A leucine on the face of a helix, with alanines close by and a strand running alongside, marked this binding site on peptidoglycan-associated lipoprotein Pal from Alphaproteobacteria. Variants of an 85-residue minibinder were compared against it, each built on the best design so far. All structures and binding outcomes were computed predictions, not measurements.

Target sequence: MKLKNFALLAGAAGLLAACGGSSIVEPADLNDQRVFFAFNSSEISKEAKDNLLGQALYMKNHEDVKVQIAGNCDERGTTEYNLALGARRANAAKEVLVNDGIDAKRISTVSYGKERPLVKGTGEEVWKWNRNATTTVK

Starting binder: MTPKEKLIERFFETLFKGLKELLEKLEPGLDQVFPMYPDEGLEESDFPDMLKEFKRQLGDKYDAVAEESTDPEGRPILEMTVSPA

Predicted structure:
Amino acid sequence: MKLKNFALLAGAAGLLAACGGSSIVEPADLNDQRVFFAFNSSEISKEAKDNLLGQALYMKNHEDVKVQIAGNCDERGTTEYNLALGARRANAAKEVLVNDGIDAKRISTVSYGKERPLVKGTGEEVWKWNRNATTTVK
Amino acid sequence: MTPKEKLIERFFETLFKGLKELLEKLEPGLDQVFPMYPDEGLEESDFPDMLKEFKRQLGDKYDAVAEESTDPEGRPILEMTVSPA
């Protein structure tokens, strides 16, 4: 198995993973931190959860920080459908922070639906970037 | 009911179907913001009727406050803020 040799040689990386994600990475700031979603979903992936836990760590270390989480969608579907989906995405991200101990009053949410694309264009290589929840400092 | 009024009603029926569980979790002192763009046969002149229908479907358990504004590209927005009553 080729990867088992690389795992032994990359023991530091393996150590980061071996403790069930115990190495949550605190970002340098919360300006435009983003987590991404599958099509038509507001479910928080493992990768998204690990990112949000890093955001929570930042907020625990900076008690005065308040954030807004904006929910965004790709272009497919109606405006009102995506407005609701964006709201669910923003709220799902907020719930991760709150469940990790952040006071809900420090987190506001907004949904832009499909109206504020991060990347303009069509196709999955574009749409995957537009399905996000984006955190900014208030 | 006019065709415009039916369009507005259906717009918010779809929105609130997607928001049902989220609104049930909304707590006192917390707000949820919905910037709404006119689209698909709606215009800025429809904003008063949109706000009226939004409030009607939202019901009495919540307050809604609206502000008309523009986005950075100059598009008109009806920005609604929802909070528990």

Numbered positions below always belong to the binder.

## Candidate 1: positions 15 and 18

L to F at position 15 and G to K at position 18 altered the first helix, where L15 touched Pal's L83 and A84 and G18 made a backbone hydrogen bond to Pal's R88. Together they severely compromised predicted affinity. No reliable binding arrangement emerged, perhaps because the larger side chains lacked room.

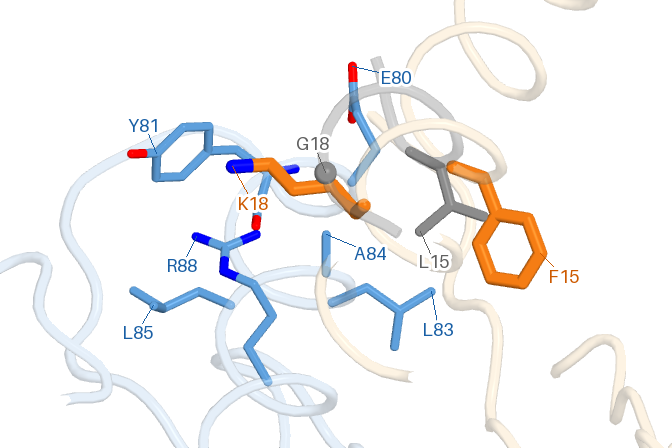
L to F at position 15 and G to K at position 18, overlaid on the earlier pose, with old side chains gray, new ones orange and Pal residues, including L83, A84 and R88, blue. These views use one predicted model apiece and draw its polar contacts as dashes; some don't hold up in repeat predictions, and the text doesn't count them.

## Candidate 2: positions 18 and 36

G to D at position 18, beside Pal's R88, accompanied M to I at position 36, a first-strand residue touching Pal's L83. The prediction was a regression. D18 formed a salt bridge with R88, and I36 kept the L83 contact. Evidently, pairing opposite charges did not guarantee a gain.

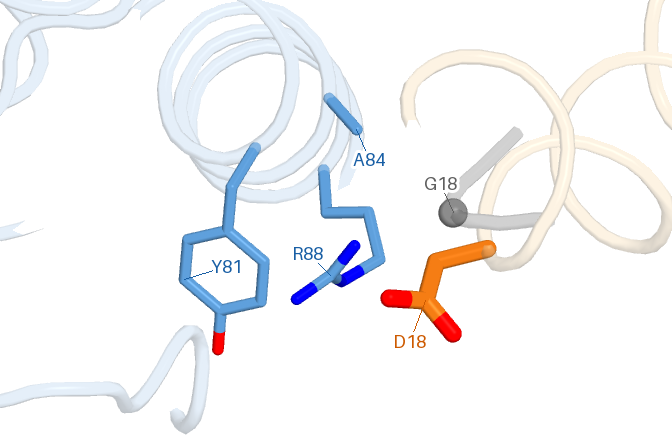
G to D at position 18, with Pal's Y81, A84 and R88.

## Candidate 3: position 11

F to L at position 11 replaced a first-helix ring resting against Pal's T79 and E80. Predicted binding went down. Leucine reached E80 but not T79, suggesting that phenylalanine covered this patch better.

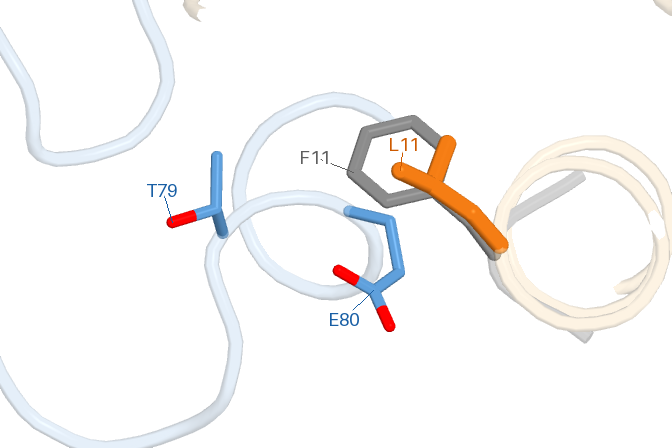
F to L at position 11, with Pal's T79 and E80.

## Candidate 4: positions 11, 25 and 73

This candidate combined F to N at position 11, K to D at position 25 and E to H at position 73. On Pal, F11 had covered T79 and E80, K25 had formed a salt bridge with E95, and loop residue E73 had grazed K120. With these mutations present, the modelled hold loosened greatly. N11 hydrogen-bonded to E80 but missed T79, while D25 and H73 found no lasting partner. Losing the ring probably contributed.

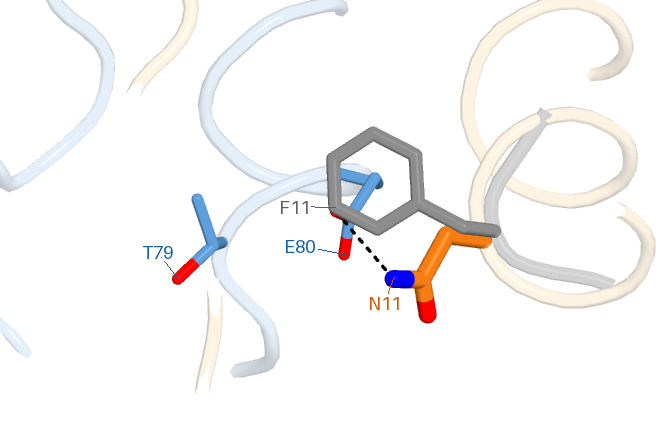
F to N at position 11, with Pal's T79 and E80.

## Candidate 5: positions 18 and 37

G to W at position 18, beside Pal's R88, came with Y to N at position 37, a loop residue against Pal's E115. Judged against the best design so far, the predicted hold was much looser. W18 touched Pal's Y81 and A84, and N37 hydrogen-bonded to E115. However, the binder's T14 lost Y81 and its R75 lost E115, so the new contacts may have displaced better ones.

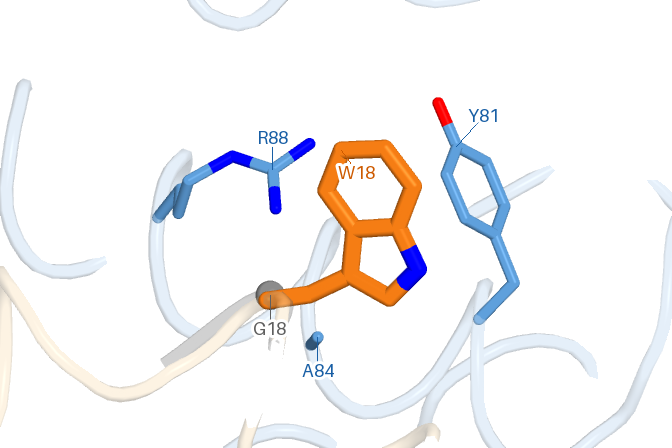
G to W at position 18, with Pal's Y81, A84 and R88.

## Candidate 6: positions 14 and 75

T to Y at position 14 changed a helix residue touching Pal's E80 and Y81, while R to Y at position 75 changed a third-strand residue linked to Pal's E115 by hydrogen bond and salt bridge. This variant was a weaker binder in the prediction. Y14 only brushed E80, and Y75 had no stable contact, suggesting that neither ring replaced what was removed.

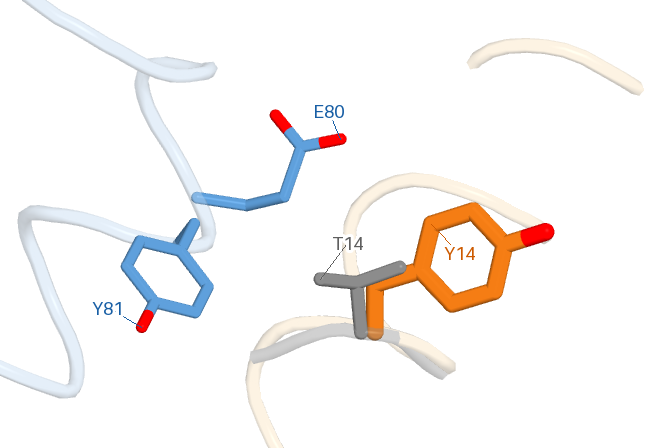
T to Y at position 14, with Pal's E80 and Y81.

## Candidate 7: positions 11 and 15

F to Y at position 11 and L to I at position 15 changed the residues covering Pal's T79, E80, L83 and A84. Introduced together, they sharply reduced computed affinity. Both new side chains touched only E80. Even an added hydroxyl and a shifted branch seemed enough to spoil the fit.

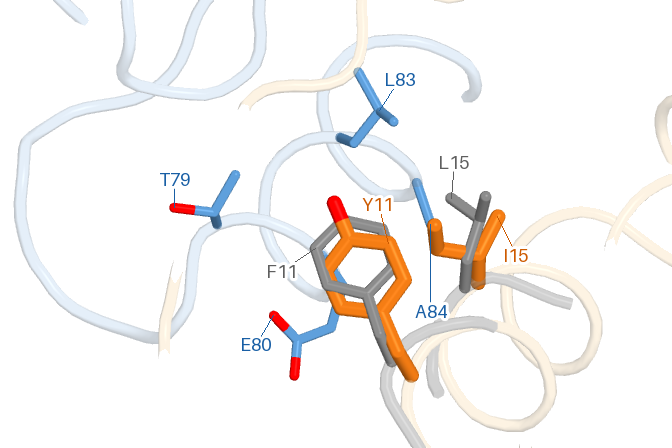
F to Y at position 11 and L to I at position 15, with Pal's T79, E80, L83 and A84.

## Candidate 8: position 18

G to R at position 18 changed only the glycine hydrogen-bonded to Pal's R88. The result was a large predicted regression. R18 kept that backbone bond and reached Pal's Y81 and A84, but the binder's T14 lost Y81 and its K25 lost Pal's E95. As with tryptophan, crowding was a likely cause.

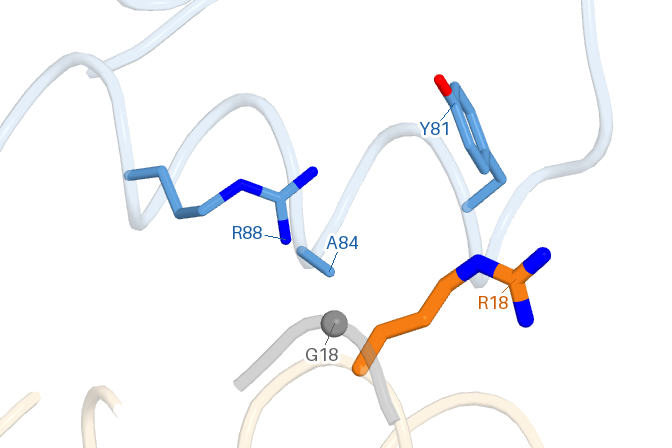
G to R at position 18, with Pal's Y81, A84 and R88.

## Candidate 9: positions 11, 37 and 40

The mutations were F to V at position 11, Y to N at position 37 and E to T at position 40. F11 had touched Pal's T79 and E80, Y37 had touched its E115, and loop residue E40 had no consistent partner. Predicted binding fell steeply. V11 kept only E80, N37 stayed against E115 and T40 reached T79, while the binder's D39 and R75 lost their bonds to T79 and E115. The smaller residue at position 11 was plausibly part of the cost.

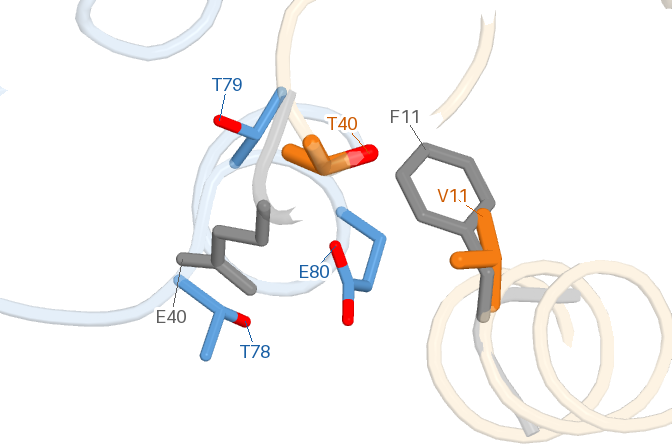
F to V at position 11 and E to T at position 40, with Pal's T78, T79 and E80.

## Candidate 10: position 36

M to I at position 36, against Pal's L83, was now tried alone. With it present, the predicted hold tightened, and the mutation was carried forward. I36 touched the same leucine, so contacts did not explain the gain, although isoleucine's preference for strands might. This also implicated D18 in candidate 2's decline.

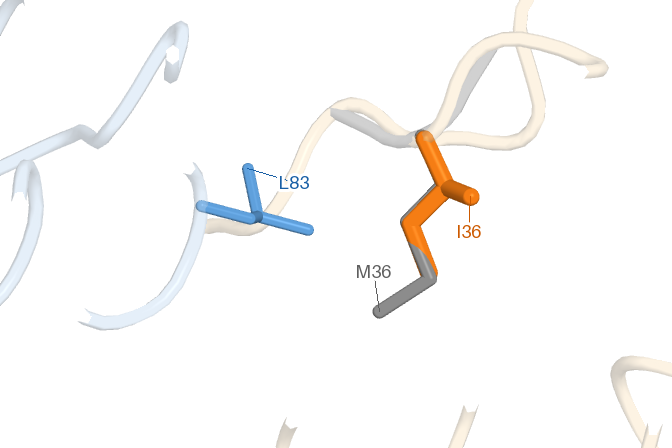
M to I at position 36, with Pal's L83.

## Candidate 11: positions 15, 22 and 36

L to K at position 15, L to S at position 22 and I to M at position 36 came together. On Pal, L15 had covered L83 and A84, helix residue L22 had covered A87 and N91, and I36 had met L83. Against the best design so far, the modelled hold was far looser. The binder could not be placed reliably, plausibly because polar side chains now faced a largely nonpolar surface.

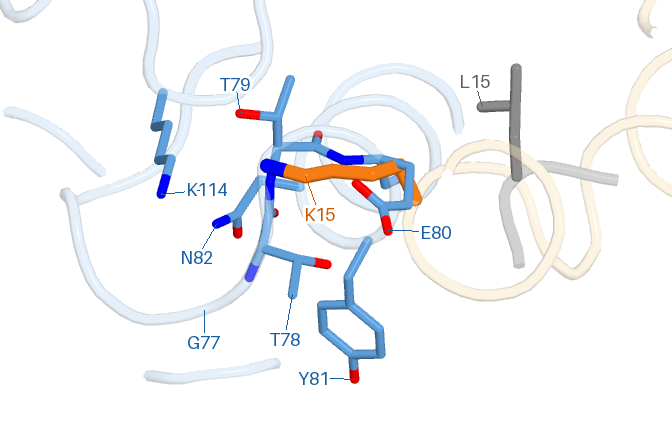
L to K at position 15, overlaid on the earlier pose, with Pal's G77 through N82 and K114.

## Candidate 12: positions 15 and 18

L to R at position 15 and G to M at position 18 replaced the residues facing Pal's L83, A84 and R88. This variant was predicted to be a much weaker binder. No dependable complex emerged, and excess bulk again offered a possible explanation.

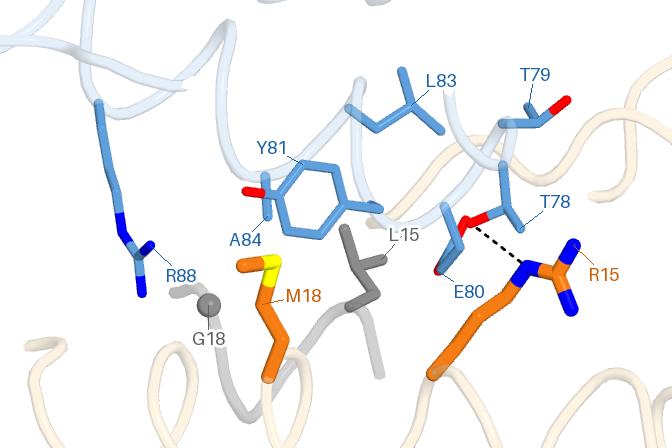
L to R at position 15 and G to M at position 18, with Pal residues including L83, A84 and R88.

## Candidate 13: position 33

V to E at position 33 changed a strand residue lying against Pal's V110. Predicted affinity was essentially conserved, and the mutation was not adopted here. E33 still touched V110 and paired with the backbone of Pal's T109 and S111, while the binder's E73 lost a salt bridge to Pal's K120. Backbone pairing needs no particular side chain, which may explain the tolerance.

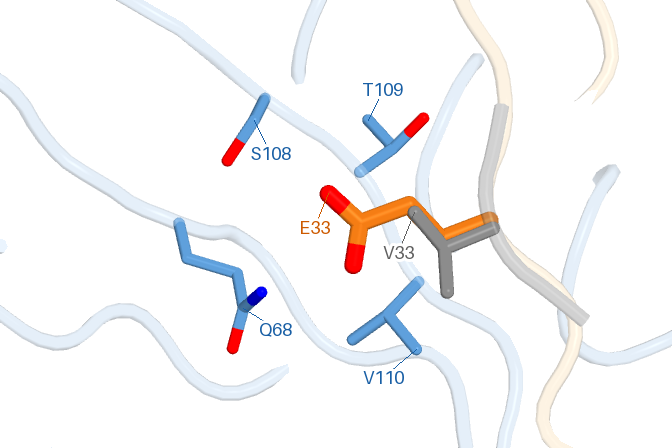
V to E at position 33, with Pal's Q68, S108, T109 and V110.

## Candidate 14: positions 30 and 35

L to P at position 30 changed a loop contact with Pal's A104 and K105, and P to V at position 35 changed a strand contact with its V110, S111 and Y112. The prediction was an improvement, and both were carried forward. P30 met Pal's K105, I107 and S108, while V35 touched Y112 and hydrogen-bonded to the S111 backbone. The binder's D31 also paired with Pal's T109. Valine supplies the backbone NH that proline lacks, a plausible benefit, though neither mutation was tested alone.

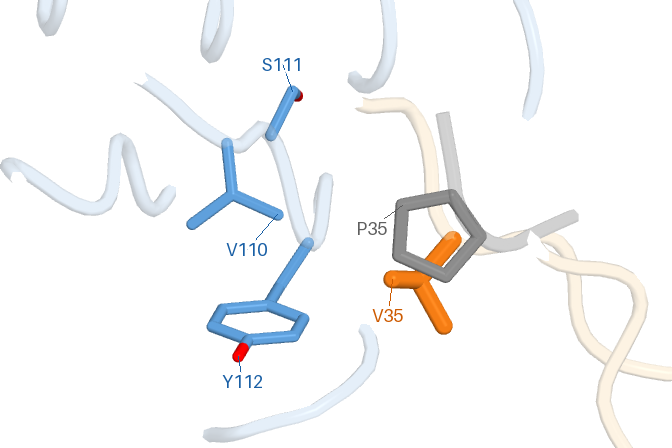
P to V at position 35, with Pal's V110, S111 and Y112.

## Candidate 15: positions 19, 30 and 33

This candidate joined L to S at position 19, P to L at position 30 and V to E at position 33. On Pal, helix residue L19 had touched A84, P30 had met K105, I107 and S108, and V33 had lain paired along T109 to S111. The predicted hold was firmer, making this the best design so far. S19 only skimmed A84, L30 returned to Pal's A104 and K105, and E33 preserved the pairing. The binder's F34 gained Pal's L83 and its K25 regained Pal's E95, hinting at better overall seating that no single mutation could claim.

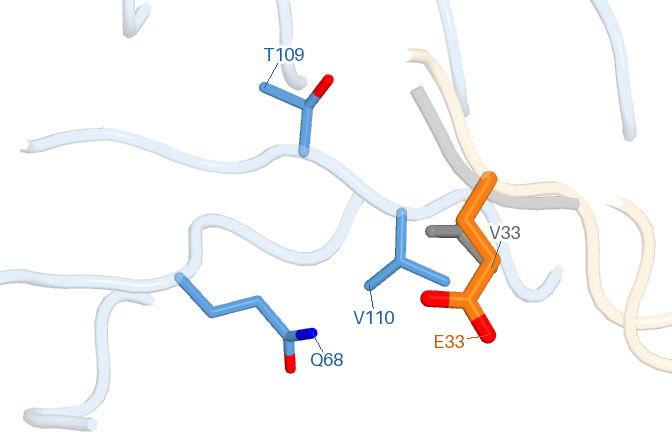
V to E at position 33, with Pal's Q68, T109 and V110.

## Candidate 16: position 36

I to F at position 36 enlarged the side chain against Pal's L83. Predicted binding was about the same, so isoleucine stayed. F36 reached Pal's T79 as well as L83, but the binder's K25 lost its salt bridge to Pal's E95, possibly offsetting that gain.

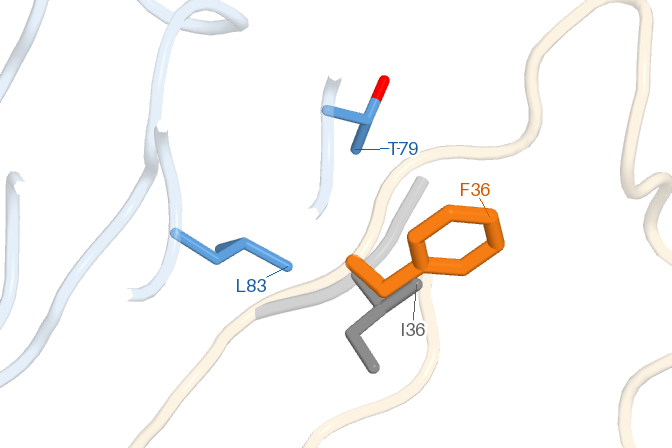
I to F at position 36, with Pal's T79 and L83.

## Candidate 17: positions 27 and 39

E to L at position 27 and D to A at position 39 changed loop residues that respectively grazed Pal's A104 and hydrogen-bonded to its T79. Computed affinity was roughly conserved, and neither was kept. L27 made no lasting contact and A39 hardly reached T79, suggesting that these loop interactions contributed little.

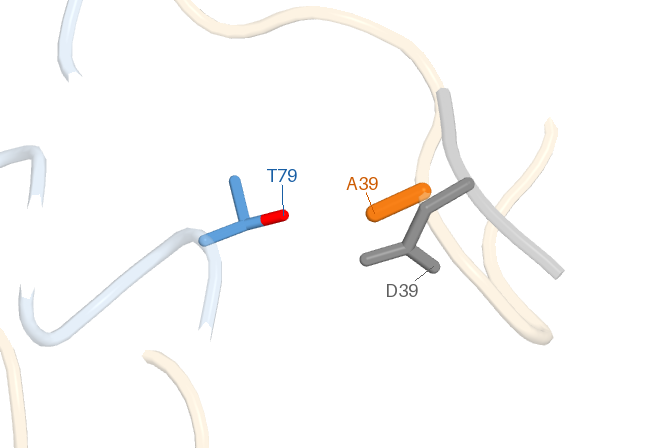
D to A at position 39, with Pal's T79.

## Candidate 18: positions 22, 34 and 72

L to W at position 22 came with F to H at position 34 and P to Q at position 72. On Pal, L22 had covered A87, R88 and N91, strand residue F34 had covered L83 and A87, and loop residue P72 had brushed R116. The prediction was a regression. W22 kept leucine's partners, H34 lost A87, and Q72 had no stable contact. The more polar histidine or the bulkier tryptophan could have been responsible.

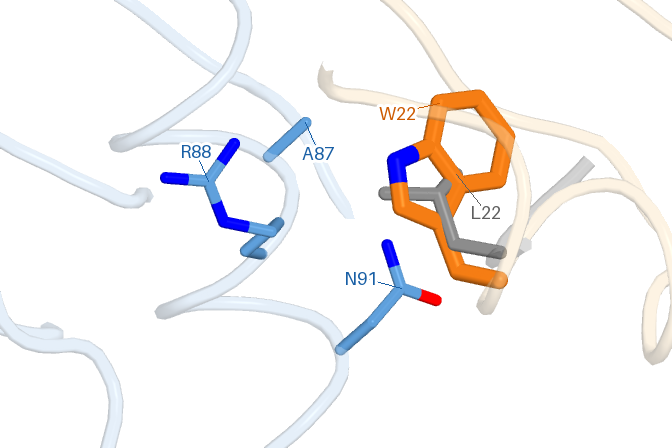
L to W at position 22, with Pal's A87, R88 and N91.

## What the predictions favored

Candidate 15 was the best overall, with far better predicted binding than the start. It carried L to S at position 19, V to E at position 33, P to V at position 35 and M to I at position 36.

Final binder: MTPKEKLIERFFETLFKGSKELLEKLEPGLDQEFVIYPDEGLEESDFPDMLKEFKRQLGDKYDAVAEESTDPEGRPILEMTVSPA

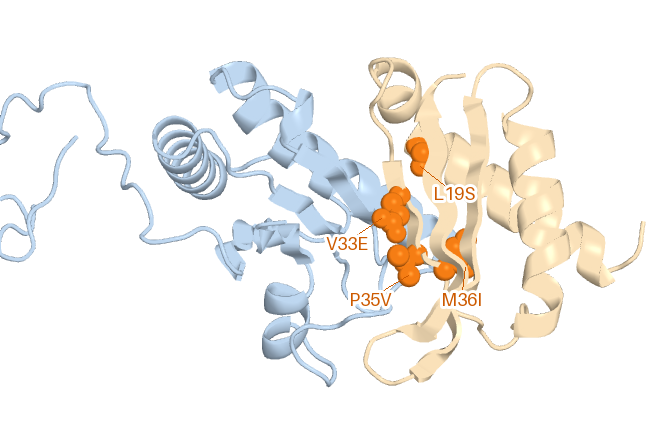
The final complex, with Pal pale blue, the binder pale orange and side chains that differ from the start as orange spheres.

Along the binder's first helix, the predictions favored a close fit: phenylalanine at position 11 over Pal's T79, E80 and L83, threonine at position 14 beside its Y81, and leucines at positions 15 and 22 over its A84 and A87. Glycine was preferred at position 18, apparently because it left room.

Along the first strand, they favored a backbone able to pair with Pal's T109 and S111, with valine or glutamate at position 33 and valine at position 35. Nonpolar side chains suited Pal's L83, with phenylalanine at position 34 and isoleucine or phenylalanine at position 36.

The predictions argued against replacing the binder's F11 or adding a side chain at position 18. Changing its L15, or leaving proline at position 35, also looked unfavorable, although that evidence came only from combined mutations.